Scientist: The target is nicotinamide-nucleotide amidase: MPTKSVVKLSHYLRDHDLSIAFAESATTGRLIYEFTSVPDCGKTVRGSIVCYDPSVKESLLGVPKKVLEDCTPESAEVTRYLAESLKKLIPADIIVAVTGLASPGGSETPEKPVGTMFVEGFIHDEPFGRRMYFEGEPDDIIKQTIEQVAVLLLEKIA

The starting minibinder has 65 residues: SDKYYTFVIIFNAKKDEAYYALKKSDGTLVLKALVVKIEFDRETLEKLLEEIKKVAEENGLKFPS

Co-folded model of the target and the binder:
Amino acid sequence: MPTKSVVKLSHYLRDHDLSIAFAESATTGRLIYEFTSVPDCGKTVRGSIVCYDPSVKESLLGVPKKVLEDCTPESAEVTRYLAESLKKLIPADIIVAVTGLASPGGSETPEKPVGTMFVEGFIHDEPFGRRMYFEGEPDDIIKQTIEQVAVLLLEKIA
Amino acid sequence: SDKYYTFVIIFNAKKDEAYYALKKSDGTLVLKALVVKIEFDRETLEKLLEEIKKVAEENGLKFPS
């Protein structure tokens, strides 16, 4: 079920003839699922590439191995590379990439705990990004991430 | 009527597989496919994107414009 902010954003995109595409890691395809679930707004969504495994980020989306090693797969730097690669592969007015730690077993540290999420993207070639933190079970973290991505975009384009 | 499509591709490196799903803009599922024994490289991604476009066109679907 799409959130209030996803619905509001989707209506804005539709009404302004704007398109959106996603590169997803921790959200596992749930971002595009939410946006495609909004009635009468499907034409705004261009697609999503879901690359959960770090090696896939390197081999498919061209994230340099050194960046993955130095910054970790869950980082603003890697997320920006994903957004840049997506922009070339699936052109859209709005490009959104997300990485993060919805559950244990990744690159978490005391300074980057489970619940840390990174959003990077482009609005008509203007870069944006935000580091976020959410509490809860993995599903709660992902749901909050999706809502806050929509909120962030609305703040920037409205 | 609404003839546009959207898609998702999910890469599973642990199984050397990719799933893709193709939907109409109203959310109706057109196709769901599993591609096995794939190489995870840019050329393979571009071929998958081309295949998705071709399947969409065979089903009378267009890119949004």

Where do they meet?

Colleague: All structures and binding effects here are computed, not measured. The binder's first strand pairs with a target strand, binder F7, I9 and F11 making backbone hydrogen bonds to target S48 and V50. Binder F11, F40, L45 and L49 cover a hydrophobic patch formed by target I49, V56, L60 and L89, while the binder's tail lies against target R46.

Scientist: What do K14V and E46P do to the binder?

Colleague: They are predicted to weaken binding. Loop residue K14 only grazes target D53, as E46 does target L89. The variant has no reliable pose, but proline may disrupt the first helix, where E46 sits.

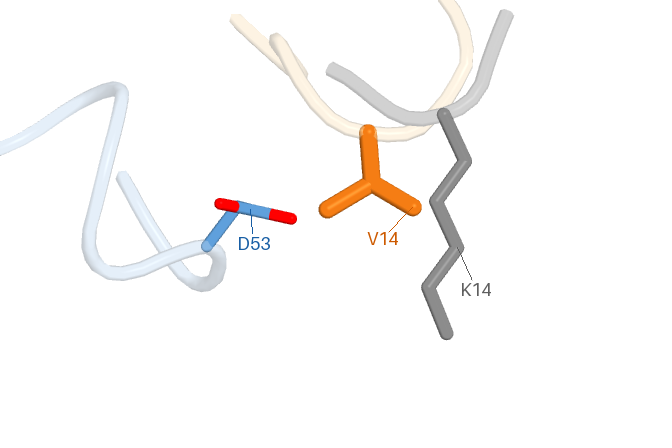
K14V overlaid on the earlier pose near target D53, with the old side chain gray, the new one orange and target residues blue. The close-ups each come from a single predicted structure, whose polar contacts are dashed; only those that persist from model to model count as bonds in the text.

Scientist: How about K23F, F40P and L45F?

Colleague: The modelled interface deteriorates. Originally, K23 in the second strand brushes target T36, loop residue F40 covers target V56 and L60, and helical L45 meets target I49, L60 and L89. The new contacts are uncertain, though two swaps on that patch could spoil the fit.

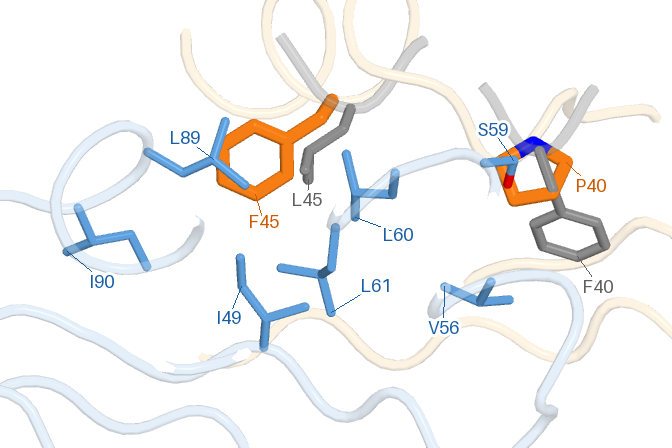
L45F and F40P with target I49, V56, L60 and L89.

Scientist: And F11L, A13K and P64E?

Colleague: That variant is expected to be a weaker binder. It alters F11 on the hydrophobic patch, A13 beside target D53, and P64 against target K43 and R46. Leucine may fill the patch less well, but there is no dependable pose to check.

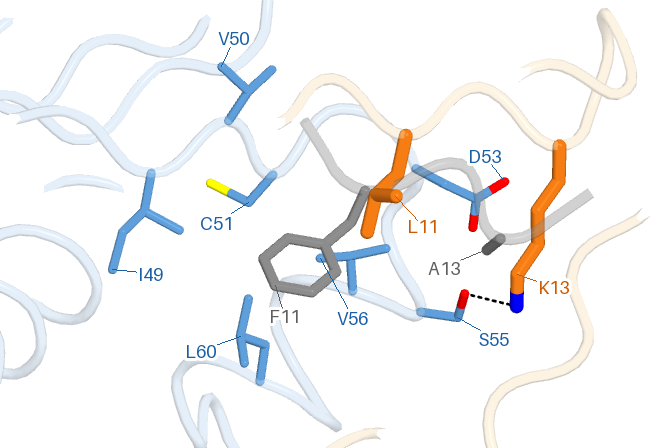
F11L and A13K with target I49, D53, V56 and L60.

Scientist: What happens with S25A and S65N?

Colleague: The modelled interface improves, making this the best design so far. Loop residue 25 touches target G42 either way, neither residue at 65 has a steady contact, and binder P64 loses target K43. The contacts don't explain the gain.

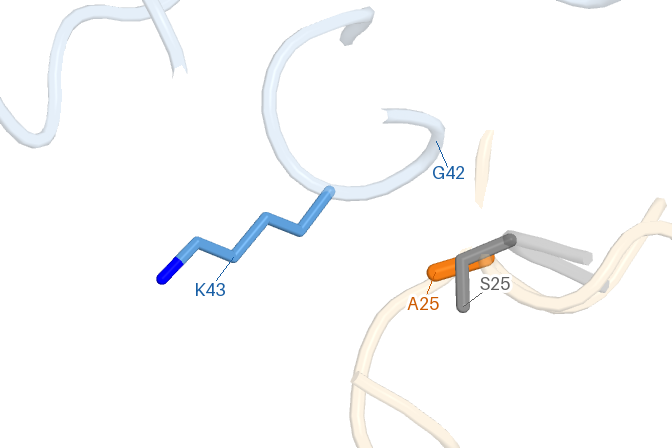
S25A beside target G42 and K43.

Scientist: Suppose we add N12D and F40M to that.

Colleague: The modelled interaction gets much weaker. N12, on the first strand, has no stable target contact, whereas F40 covers target V56 and L60 and bonds through its backbone to target S59. The variant cannot be placed reliably, and neither swap can be singled out.

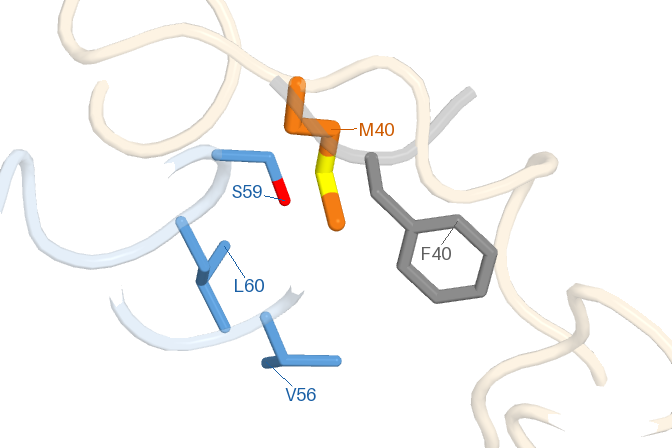
F40M with target V56, S59 and L60.

Scientist: What about I10H, F40M and D41T?

Colleague: Together they are predicted to weaken binding greatly. Beforehand, I10 rests on target V50, and D41, next to F40, skims target S59 and L60. With no trustworthy pose afterward, the cause is unclear.

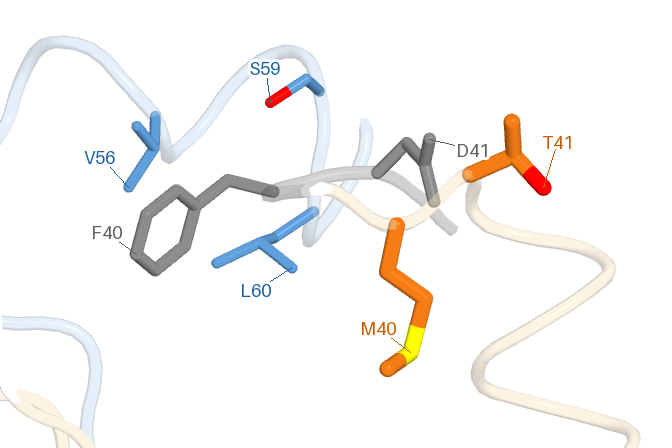
F40M and D41T overlaid on the earlier pose, with target V56, S59 and L60.

Scientist: And D2N, T6Y and I10H?

Colleague: This is expected to be a stronger binder, and all three swaps carry forward. On the first strand, T6 hydrogen-bonds to the backbone of target V45 and R46, while Y6 lies against both and reaches target T36. The ring's broader surface may outweigh the lost bonds, though its effect isn't isolated. H10 stays on target V50, and position 2 has no steady partner. Elsewhere, binder F11 picks up target V56 and binder V8 loses target S48.

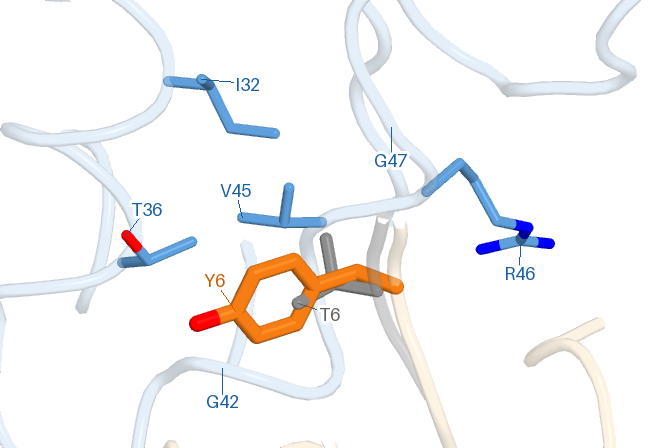
T6Y with target T36, V45 and R46.

Scientist: What comes of V8S, D41Q and E46W?

Colleague: The modelled interface deteriorates sharply, leaving no clear pose. D41 and E46 are peripheral, but V8 sits against target I32. A small polar serine plausibly suits that hydrophobic neighbor poorly.

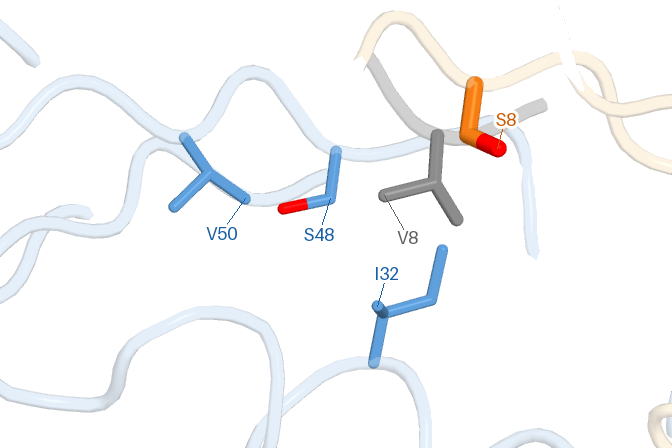
V8S overlaid on the earlier pose, with target I32, S48 and V50.

Scientist: How do H10F, P64D and N65D fare?

Colleague: Predicted binding is far weaker. In the best design so far, H10 touches target V50, and the backbones of P64 and now N65 bond to target R46. Aspartates might seem natural partners for arginine, but losing proline could loosen the tail. The variant's placement is too uncertain to tell.

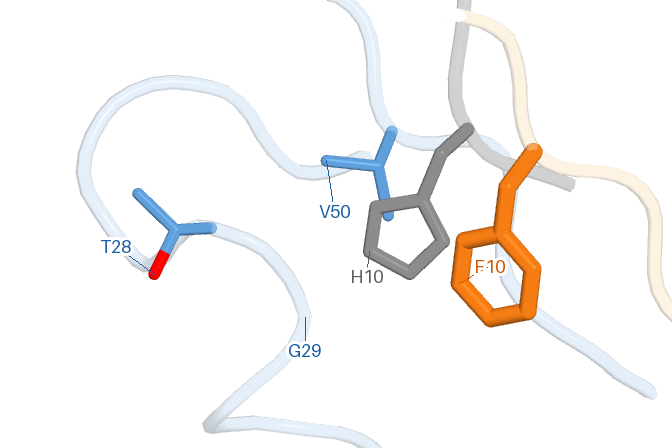
H10F overlaid on the earlier pose, with target T28, G29 and V50.

Scientist: What about N12D with E39P?

Colleague: The pair is expected to make a much weaker binder. N12's faint contact with target D53 disappears, and loop position 39 has no steady contact either way. Aspartate might be repelled by D53, which would fit both N12D variants, but proline could also distort the loop.

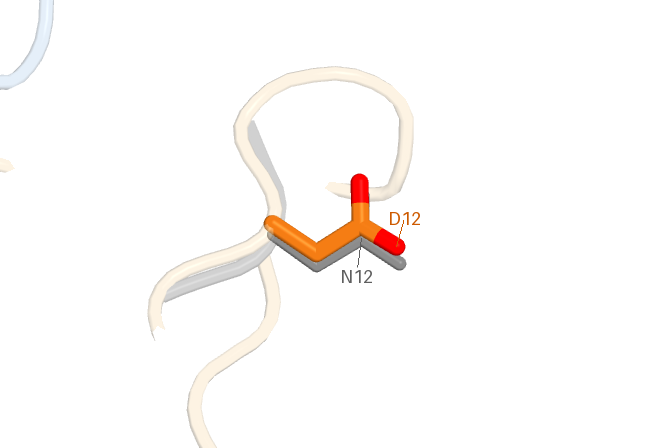
N12D, with no target residue close enough to draw.

Scientist: And Y6T, A13G and N65S?

Colleague: The modelled interaction gets far weaker, with no settled pose. The swaps remove the ring lying on target T36, V45 and R46, drop the methyl against target D53, and alter a tail residue bonded to R46. Lost packing and glycine's flexibility may both contribute.

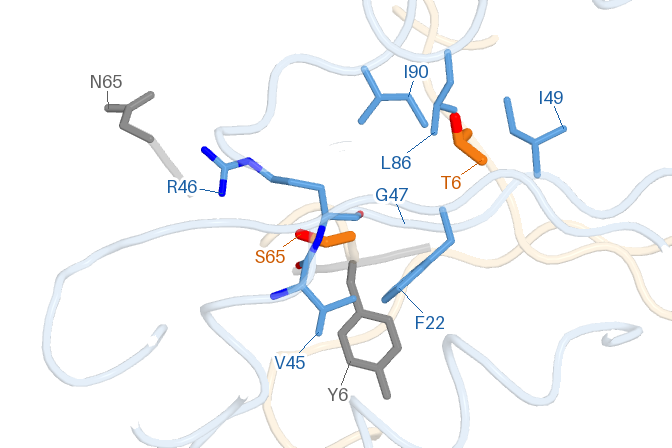
Y6T and N65S overlaid on the earlier pose, with target V45, R46 and I90.

Scientist: What do L22I, D41T and F63Q do?

Colleague: They are predicted to strengthen binding, and all are kept. In the tail, F63 leans on target R46, I90 and P91. Q63 keeps only R46 but adds hydrogen bonds to it, including to its backbone, which may explain the gain. Position 22 has no steady contact, and 41 remains marginal. Binder Y4 also gains target G42, while binder Y6 and A25 lose target R46 and K43, respectively.

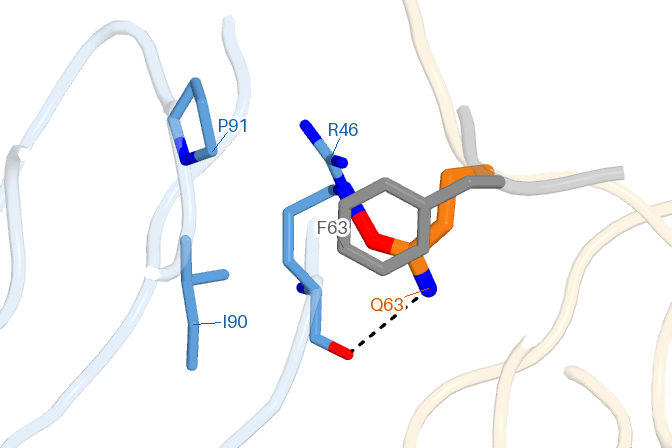
F63Q with target R46, I90 and P91.

Scientist: How about S1K, I9M and R42V?

Colleague: The modelled interface deteriorates badly. S1 hardly meets the target, but I9 pairs with target S48 and V50, and R42, in the first helix, touches target L89 and shares a backbone bond with target S59. No convincing pose emerges; perhaps valine, a poor helix former, unsettles that region.

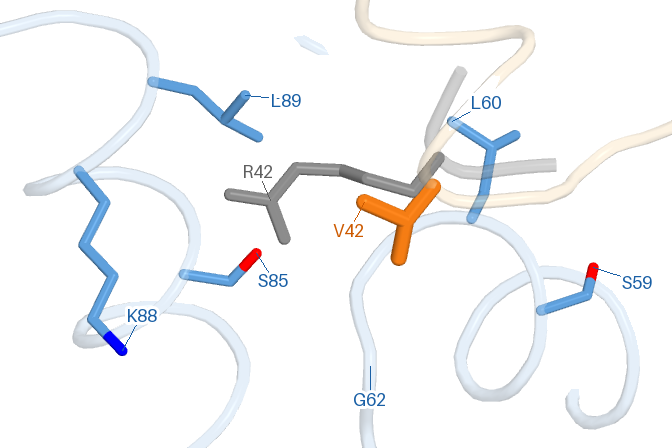
R42V overlaid on the earlier pose, with target S59, S85 and L89.

Scientist: And F40M by itself?

Colleague: The modelled interaction gets stronger, so M40 stays. Like phenylalanine, it covers target V56 and L60 and keeps the backbone bond to target S59, so its flexible chain may simply fit better. The best design so far now contains I10H, F40M and D41T, the same trio that greatly weakens predicted binding in an earlier background. Their effect apparently depends on the surrounding sequence.

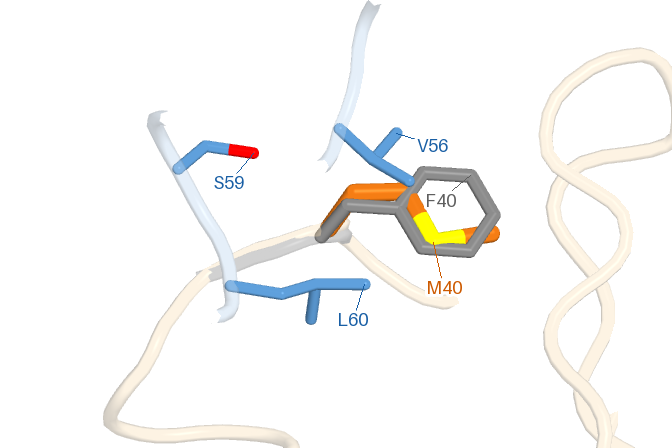
F40M beside target V56, S59 and L60.

Scientist: What happens with H10K, R42M and L45F?

Colleague: That variant is expected to be a far weaker binder. K10 and F45 keep their predecessors' partners. M42 gains target L60 but loses arginine's hydrogen bonds to target S59 and S85. Binder F11 gains target V56, yet binder M40 leaves target L60 and binder L49 leaves target L89. The missing bonds, or crowding by F45, could be responsible.

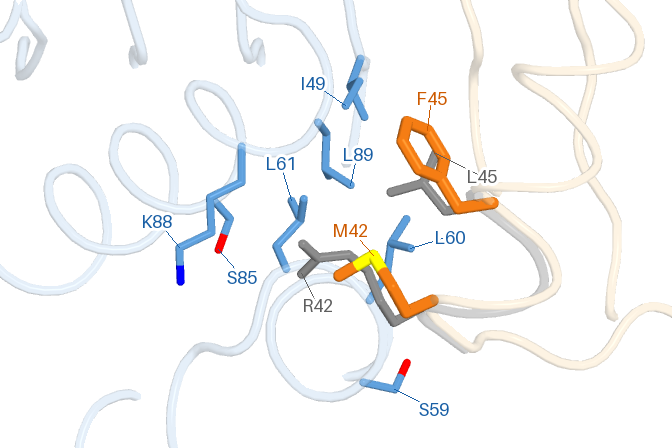
L45F and R42M with target I49, S59, L60, S85 and L89.

Scientist: And H10W with M40T?

Colleague: They are predicted to weaken binding substantially. W10 still meets target V50. T40 adds a hydrogen bond to target S59 but no longer reaches target L60, and binder R42 loses its bond to target S85. An extra polar contact may not repay the lost hydrophobic coverage, although tryptophan could share the blame.

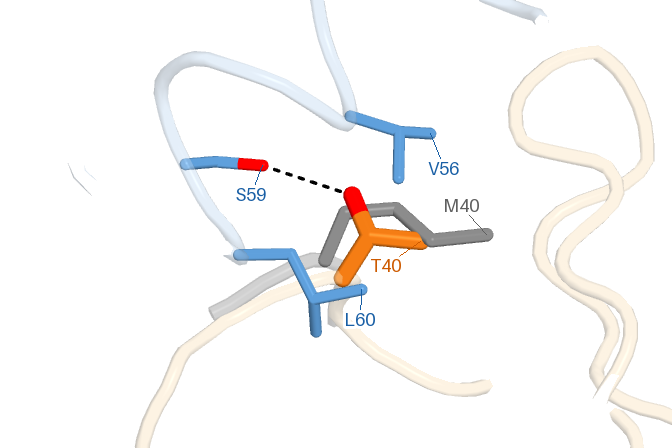
M40T with target V56, S59 and L60.

Scientist: Which design comes out best overall?

Colleague: The one carrying D2N, T6Y, I10H, L22I, S25A, F40M, D41T, F63Q and S65N. Its modelled interface is confident, and it is expected to be a much stronger binder than the start: SNKYYYFVIHFNAKKDEAYYAIKKADGTLVLKALVVKIEMTRETLEKLLEEIKKVAEENGLKQPN

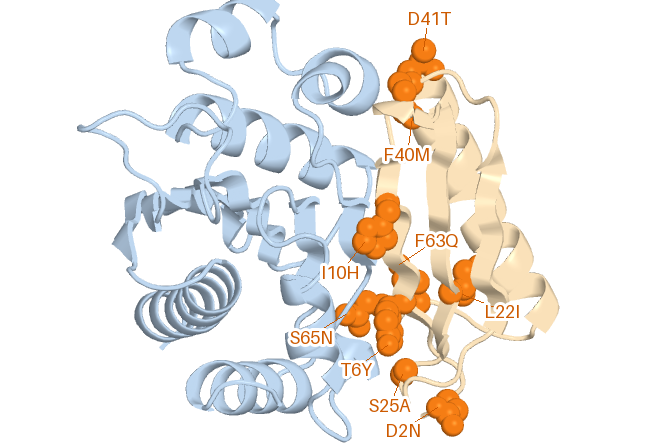
The final complex, with the target pale blue, the binder pale orange and side chains that differ from the start as orange spheres.

Scientist: So what does this target want from a binder?

Colleague: The predictions favor a strand whose F7, I9 and F11 pair with the backbone of target R46, S48 and V50, with an aromatic Y6 over target T36 and V45 and a nonpolar V8 against target I32. Binder F11, M40, L45 and L49 supply hydrophobic cover for the neighboring patch. Polar side chains suit the edges, with binder R42 bonding to target S85 and binder Q63, beside P64, to target R46. Small alanines serve at binder positions 13 and 25.

The predictions lean against these binder changes: aspartate at 12, acidic residues at 64, proline in the first helix, phenylalanine at 45, proline or threonine at 40, and replacing R42 or H10. Only F40M is isolated by a single swap, so the other preferences are inferences from contacts and combined changes.